# Mutating a minibinder against a Mesorhizobium TOBE domain-containing protein

The target is a TOBE domain-containing protein from an unclassified Mesorhizobium, and the sequence used here may be a single domain of it.

Target sequence: AARAARFVAHFVGNVNMFEGKVAERTDKTARITGATGAQILVENAGNAAAAGADIVFAIRPEKIKVSSKKPADGVNALEGEVYDIAYLGDMTVYHVRLDDGQLVRASALNAARITEDPLTWNDRAWVSFRPDAGVVLTR

Starting minibinder, 79 residues: SDSFELQLAIFLVEFFLEENGVEGDVDEEEIKKLAKVLLKVLKDNENSDKTDEEIKKIFLDKVKENYPEIYEKLIKAEQ

Modelled complex:
Amino acid sequence: AARAARFVAHFVGNVNMFEGKVAERTDKTARITGATGAQILVENAGNAAAAGADIVFAIRPEKIKVSSKKPADGVNALEGEVYDIAYLGDMTVYHVRLDDGQLVRASALNAARITEDPLTWNDRAWVSFRPDAGVVLTR
Amino acid sequence: SDSFELQLAIFLVEFFLEENGVEGDVDEEEIKKLAKVLLKVLKDNENSDKTDEEIKKIFLDKVKENYPEIYEKLIKAEQ
Repeated sequence: AARAARFVAHFVGNVNMFEGKVAERTDKTARITGATGAQILVENAGNAAAAGADIVFAIRPEKIKVSSKKPADGVNALEGEVYDIAYLGDMTVYHVRLDDGQLVRASALNAARITEDPLTWNDRAWVSFRPDAGVVLTR
Repeated sequence: SDSFELQLAIFLVEFFLEENGVEGDVDEEEIKKLAKVLLKVLKDNENSDKTDEEIKKIFLDKVKENYPEIYEKLIKAEQ
């Protein structure tokens, strides 16, 4: 039971899900407002995600960047705090609690890079991702 | 239109294909077939004590049984 539940959770739990309603649409983009008021811009929302629709934006951890500095314009950027770090061989998974309470997982390769800013437990951090980095799920 | 559960399963299958290096070999209709198999396997084993490896094997065995041409694409990355 726990192992089968873990397998299902592995498939779903390696995915970040941002729930919300479509506030505004263009042909290819949608602005999504979560229950807490946080907003993200997404692409590839499809015609079924009309204004007012309830949607879920699903995005894998490797598509999310975590940084100590505010990211450049042109990406979704949300602030929070690193509350856990898991080291998995050549990968690091950052667990970030956003200021609205949303929990986010973001993964990064451990390849040596001189310019990478170190993050540790309890640091303030930015979570960022491109609008096209995930998929929109609708009813 | 696809149900929410099927949309999620499609996303999960695409994730699985990408991790195994075969995303480009499997077309949209084939992905949907795999997604339906995955949903059934997850539902049938929701309350079991099977390991992750056992569930993955059940999924792959069902794919081999029902869609052998797709299965061949999936095992290509292991060679």

The target's site combines hydrophobic strand residues (Met17, Val56, Ala58, Val135, Leu137) with an N-terminal loop bearing Phe7 and Phe11 and another loop bearing Arg60. The starting binder lays helix 1 across this surface, while helix 2 meets the N-terminal loop. Both chains have a Phe11, so watch which is meant.

All structures and effects on binding here are a prediction model's presumably reasonable guesses, not measurements. Each step makes one binder mutation in the reference, the best design so far.

## Step 1: Q7Y

With Q7Y, the modelled interaction gets much weaker. Binder Gln7, in helix 1, lies against target Leu137 and hydrogen-bonds to the backbone of Thr138. The tyrosine variant cannot be placed reliably on the target, perhaps because a rigid ring cannot reproduce that bond.

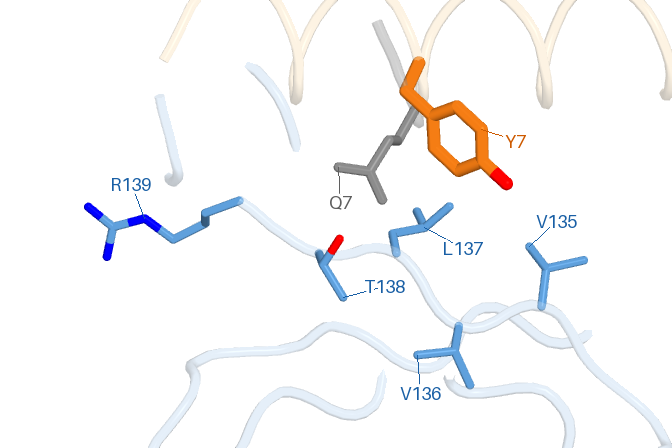
Q7Y near target Leu137 and Thr138, with the old side chain gray, the new one orange and target residues blue. The close-ups each come from a single predicted structure, whose polar contacts are dashed; the text goes by what most predictions agree on, which may be fewer bonds.

## Step 2: Q7L

Q7L comes out far behind the starting design in the prediction, again without a dependable binding pose. Leucine is close to glutamine in size and could suit target Leu137, but its side chain cannot bond to Thr138. This suggests that the amide matters more than size alone.

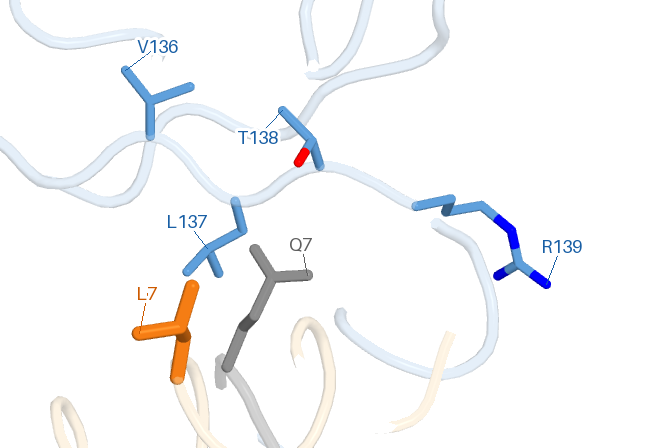
Q7L beside target Val136, Leu137, Thr138 and Arg139.

## Step 3: E46R

E46R is predicted to be tolerated, with no real change, and is not kept. Binder Glu46 sits in a loop and only grazes target Ala4, while arginine finds no lasting partner. Although the pose shifts and binder Gln7 adds a hydrogen bond to target Thr138, charge at this peripheral position seems unimportant.

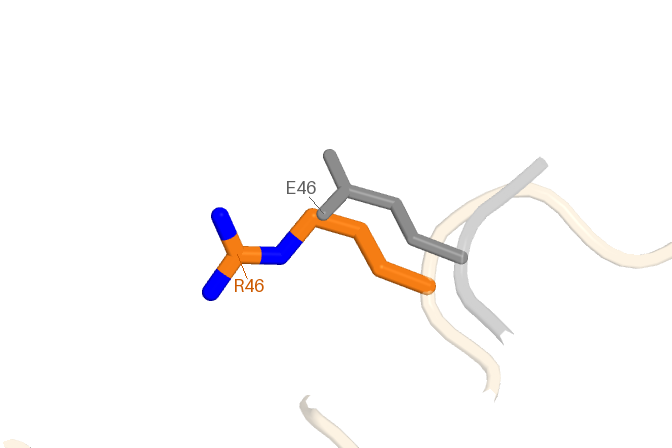
E46R, with no target residue close enough to be drawn.

## Step 4: F11K

For F11K, predicted affinity is far lower. Binder Phe11 reaches from helix 1 to target Val15, Ala58, Arg60 and Val135. With lysine, no convincing pose emerges. Putting a positive charge in a largely nonpolar patch, next to an arginine, is probably costly. The starting design remains the reference.

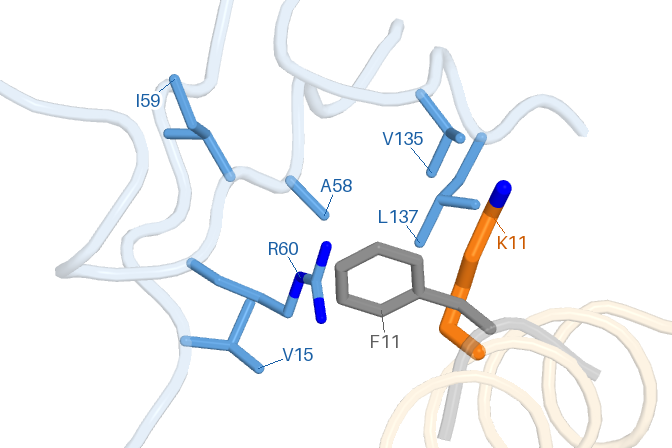
F11K laid onto the earlier design's pose, among target Val15, Ala58, Arg60 and Val135.

## Step 5: L12K

L12K comes out ahead in the prediction and becomes the reference. Binder Leu12, in helix 1, rests on target Phe11, whereas lysine merely brushes target Phe11, Val12 and Gly13.

As the pose shifts, binder Asp52 and Ile55 reach target Val12, binder Gln7 adds a hydrogen bond to target Thr138, and binder Leu42 leaves target Phe7. The benefit may come from this repositioning more than from lysine's own contacts.

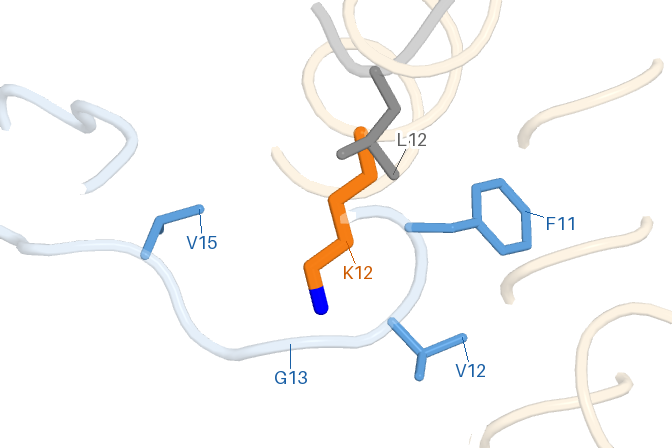
L12K beside target Phe11, Val12, Gly13 and Val15.

## Step 6: F15K

F15K is predicted to be severely damaging. In the reference, binder Phe15 on helix 1 lies against target Arg60 and Glu62. Lysine might in principle pair with the glutamate, yet the variant has no trustworthy pose. A flat ring probably suits the arginine much better than another positive charge does.

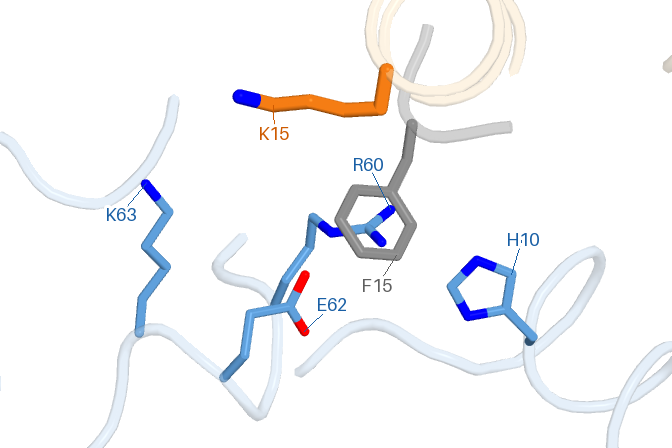
F15K near target His10, Arg60, Glu62 and Lys63.

## Step 7: F4V

The modelled interaction gets weaker with F4V, so the mutation is dropped. Binder Phe4, early in helix 1, touches target Val56, Leu137 and Arg139. Valine keeps these neighbors and adds Thr138, but the pose shifts. Binder Glu18 gains a salt bridge to target Arg60, while binder Gln7 loses a hydrogen bond to target Thr138. The smaller side chain probably covers the hydrophobic strands less fully.

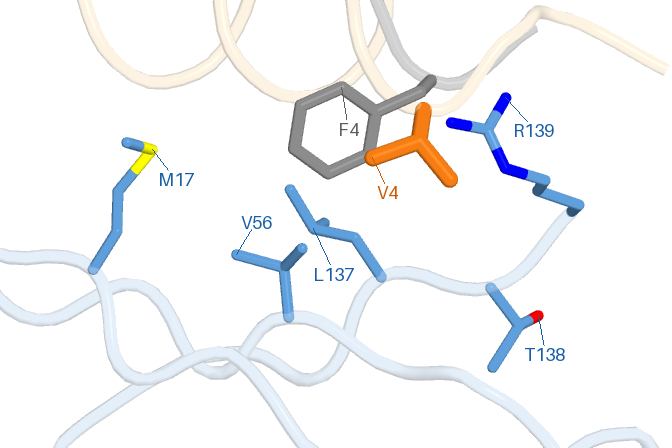
F4V among target Met17, Val56, Leu137, Thr138 and Arg139.

## Step 8: K56P

Predicted affinity is higher with K56P, which joins L12K in the reference. Binder Lys56, in helix 3, contacts target Val8 and Phe11, while proline meets target Ala9, Phe11 and Val12.

In the adjusted pose, binder Lys12 settles against target Phe11 and Val12 and hydrogen-bonds to the latter's backbone, although binder Asp52 loses touch with that valine. Proline usually strains a helix, but here its compactness may let the target loop fit more closely.

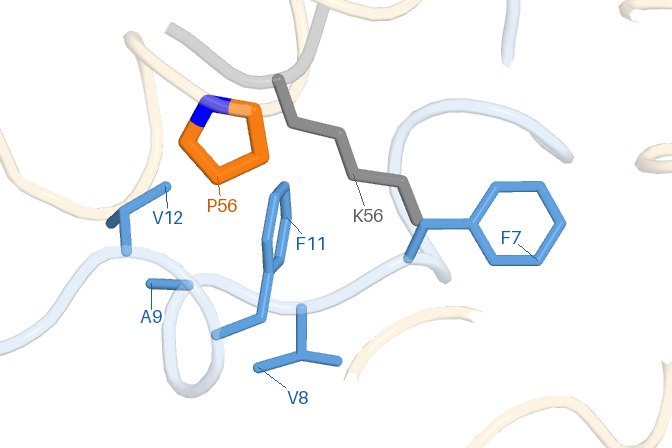
K56P beside target Val8, Ala9, Phe11 and Val12.

## Step 9: K12F

K12F falls behind the reference in the prediction. The binder adopts a different pose, with the new ring against target Phe11 and Val15. Phenylalanine cannot replace lysine's hydrogen bond to the backbone of target Val12. Since lysine also outdoes leucine here, a flexible side chain with a polar tip seems to suit this loop better than a purely hydrophobic one.

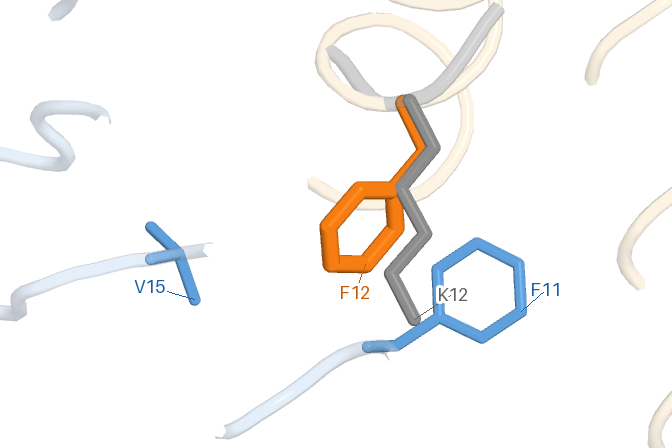
K12F near target Phe11 and Val15, with the old binder laid onto the new pose.

## Step 10: F16Y

F16Y lowers predicted affinity and is not kept. Either ring, projecting from helix 1, contacts target Phe7 and Phe11, but the pose shifts with the added hydroxyl. Binder Lys12 loses its packing and backbone bond with target Val12, and binder Phe4 leaves target Met17.

Binder Phe15 gains contact with target His10, and binder Glu19 forms a salt bridge with target Arg6 but also approaches the like-charged Glu62. The costs apparently outweigh the gains.

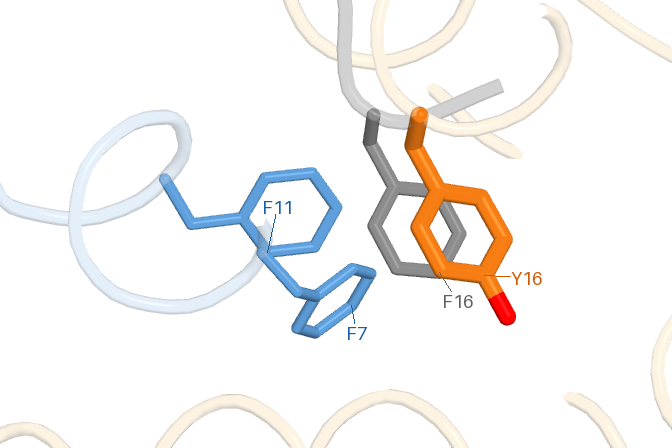
F16Y beside target Phe7 and Phe11.

## Step 11: L74F

L74F leaves the modelled interaction about the same, and the reference stands. Neither side chain at this helix 4 position makes lasting contact with the target, which probably explains the indifference. Binder Glu78 gains a hydrogen bond to the backbone of target Ala1, without evident benefit.

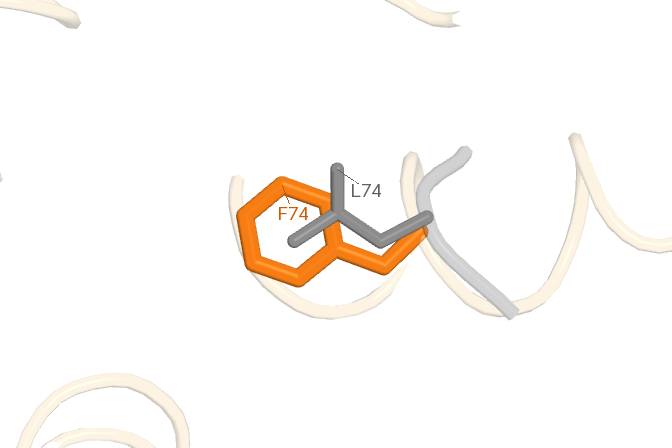
L74F, with no target residue near enough to show.

## Step 12: P56S

P56S is predicted to be advantageous, and serine replaces proline in the reference. Binder Pro56 touches target Ala9, Phe11 and Val12, of which serine keeps only Ala9. Elsewhere, binder Asp52 gains target Ala9 and Val12, and binder Phe15 reaches target His10, while binder Lys12 loses its packing with target Phe11.

Serine may preserve the advantage of a small residue while relieving proline's constraint on helix 3.

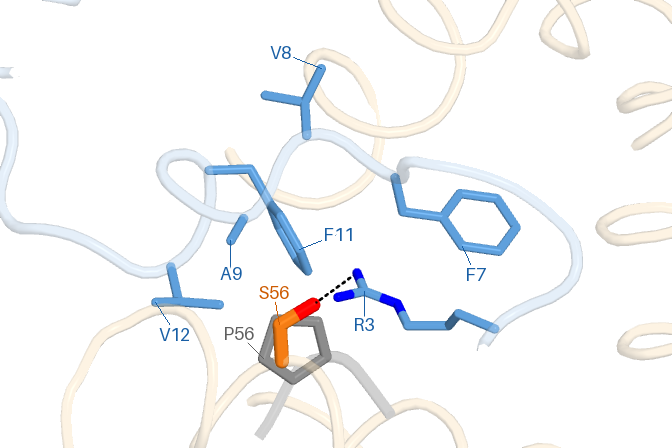
P56S near target Val8, Ala9, Phe11 and Val12.

## Step 13: Q7Y

Q7Y, now made alongside binder Lys12 and Ser56, gives far lower predicted affinity. Binder Gln7 still lies on target Leu137 and bonds to the Thr138 backbone, and tyrosine again leaves the binder's placement uncertain. Changes along the target's N-terminal loop apparently do not relax the requirement here.

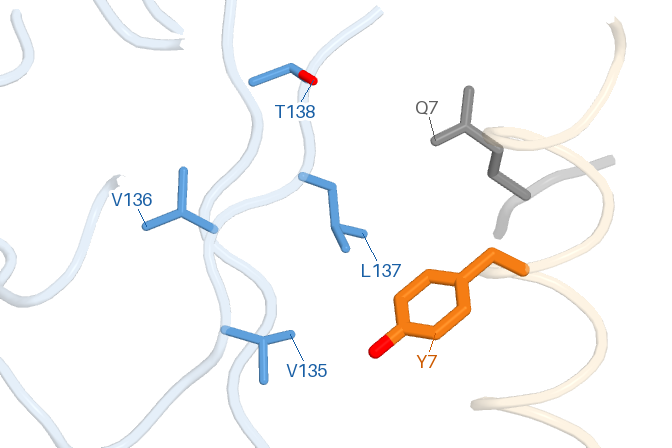
Q7Y beside target Val135, Val136, Leu137 and Thr138.

## Step 14: F15W

With F15W, the modelled interaction gets stronger, and the mutation is carried forward. Binder Phe15 contacts target His10, Phe11 and Arg60, whereas tryptophan spans target His10, Arg60 and Pro61.

Binder Phe11 adds target Ile59, though binder Phe4 loses target Met17. Binder Lys12 trades backbone hydrogen bonds at target Val12 and Gly13 for packing and a backbone bond at target Phe11. The larger ring plausibly fills the space between the target loops better.

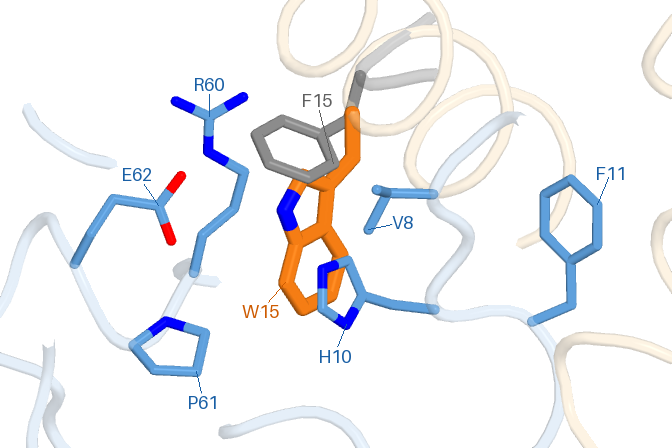
F15W among target His10, Phe11, Arg60 and Pro61.

## Step 15: D52E

D52E comes out level in the prediction, so aspartate stays. Binder Asp52, in helix 3, lies against target Ala9, His10 and Val12 and hydrogen-bonds to the backbone of target Phe11 and Val12. Glutamate preserves all this and adds packing with target Phe11, which binder Ser56 gives up. Either length seems able to deliver a carboxylate to the loop.

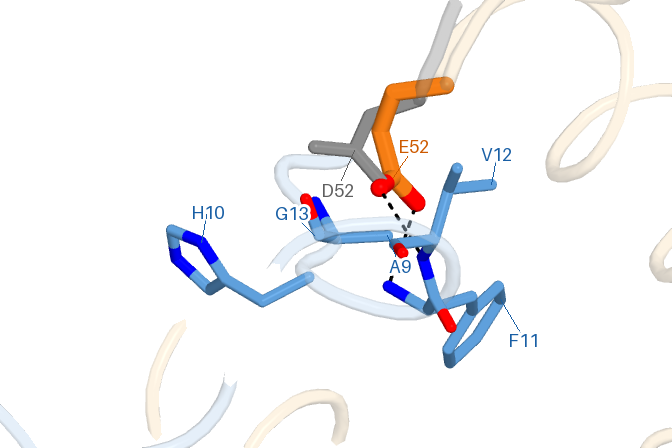
D52E beside target Ala9, His10, Phe11 and Val12.

## Step 16: W15V

Predicted affinity drops sharply with W15V. Valine retains target Arg60 but does not reach His10 or Pro61. Binder Phe11, Glu19 and Leu42 also lose target Ile59, Val8 and Phe11, respectively, although binder Leu74 gains target Phe7. Together with the lysine result, this points to a need for a broad aromatic surface, and Trp15 stays.

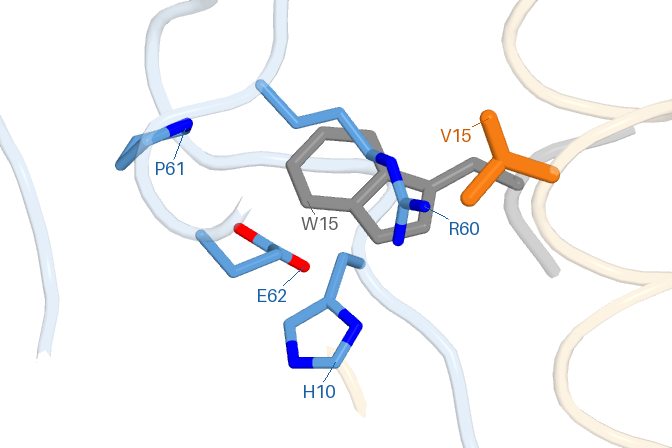
W15V near target His10, Arg60, Pro61 and Glu62.

## Step 17: F16P

F16P is predicted to be highly damaging and is discarded. Binder Phe16 covers target Phe7, Val8, Ala9 and Phe11, while proline meets target Phe7, His10 and Phe11 in a shifted pose.

New contacts appear, including binder Trp15 with target Lys63. However, that tryptophan leaves target His10, binder Phe11 leaves target Ile59, and binder Lys12 loses its bond to the target Phe11 backbone. Besides removing the ring, proline probably distorts helix 1.

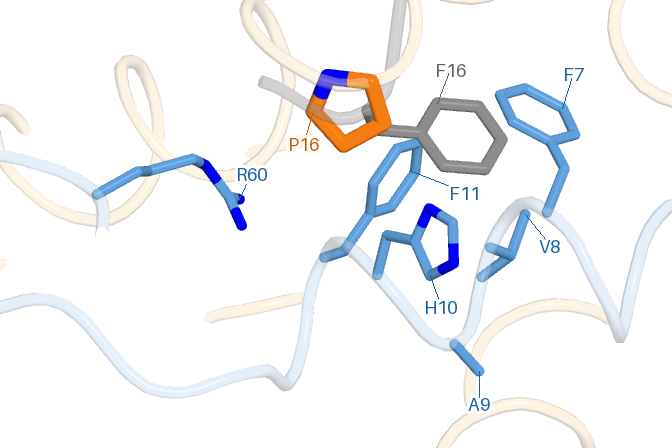
F16P beside target Phe7, Val8, Ala9, His10 and Phe11.

## Step 18: E18Y

E18Y comes out behind in the prediction, leaving the reference unchanged. Binder Glu18, on helix 1, forms a salt bridge with target Arg60. Tyrosine instead leans on target Arg60 and Glu62, and binder Leu42 loses target Phe11. Neutral packing appears not to make up for the charge pair.

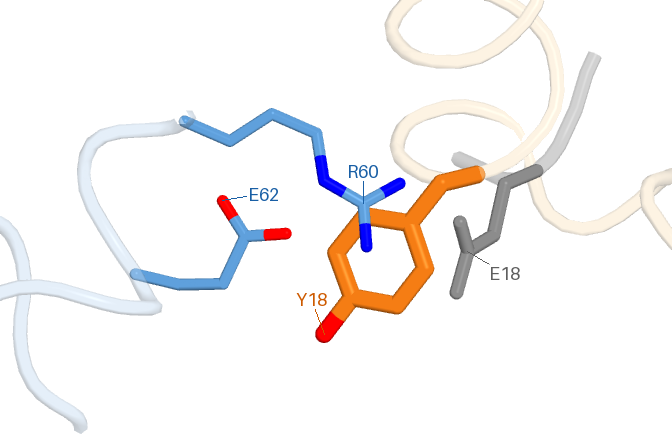
E18Y beside target Arg60 and Glu62.

## What this target wants from a binder

The best design overall is the reference from step 14. It carries L12K, F15W and K56S (reached by way of proline), and comes out far ahead of the start in the prediction, with a confidently modelled interface.

Final sequence: SDSFELQLAIFKVEWFLEENGVEGDVDEEEIKKLAKVLLKVLKDNENSDKTDEEISKIFLDKVKENYPEIYEKLIKAEQ

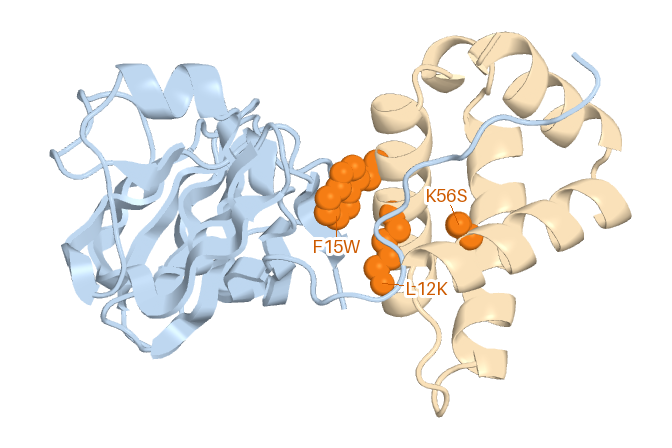
The final complex, with the target pale blue, the binder pale orange and side chains that differ from the start as orange spheres.

The predictions favor an interface carried by binder helix 1, with aromatic side chains along its length. Phe4 covers target Val56 and Leu137, and binder Phe11 occupies the patch around target Val15, Ala58 and Val135. Trp15 spans target His10, Arg60 and Pro61, while Phe16 meets target Phe7 and Phe11. Binder Leu8, Leu38, Leu42, Ile55, Phe59 and Leu60 add hydrophobic contacts, though no step tests them.

The predictions also favor polar groups where the target offers backbone or charge. On the binder, that means glutamine at 7 for target Thr138, lysine at 12 and either acidic residue at 52 for the target's N-terminal loop, and glutamate at 18 for target Arg60. At binder position 56, small serine does best of the residues tried, while the mutations at peripheral positions 46 and 74 make little difference.

The changes predicted to be most damaging are replacing binder Gln7 with leucine or tyrosine, putting lysine at 11 or 15, shrinking 15 to valine, and placing proline at 16. Valine at 4, phenylalanine at 12 and tyrosine at 16 or 18 carry smaller but clear predicted costs and are also best avoided.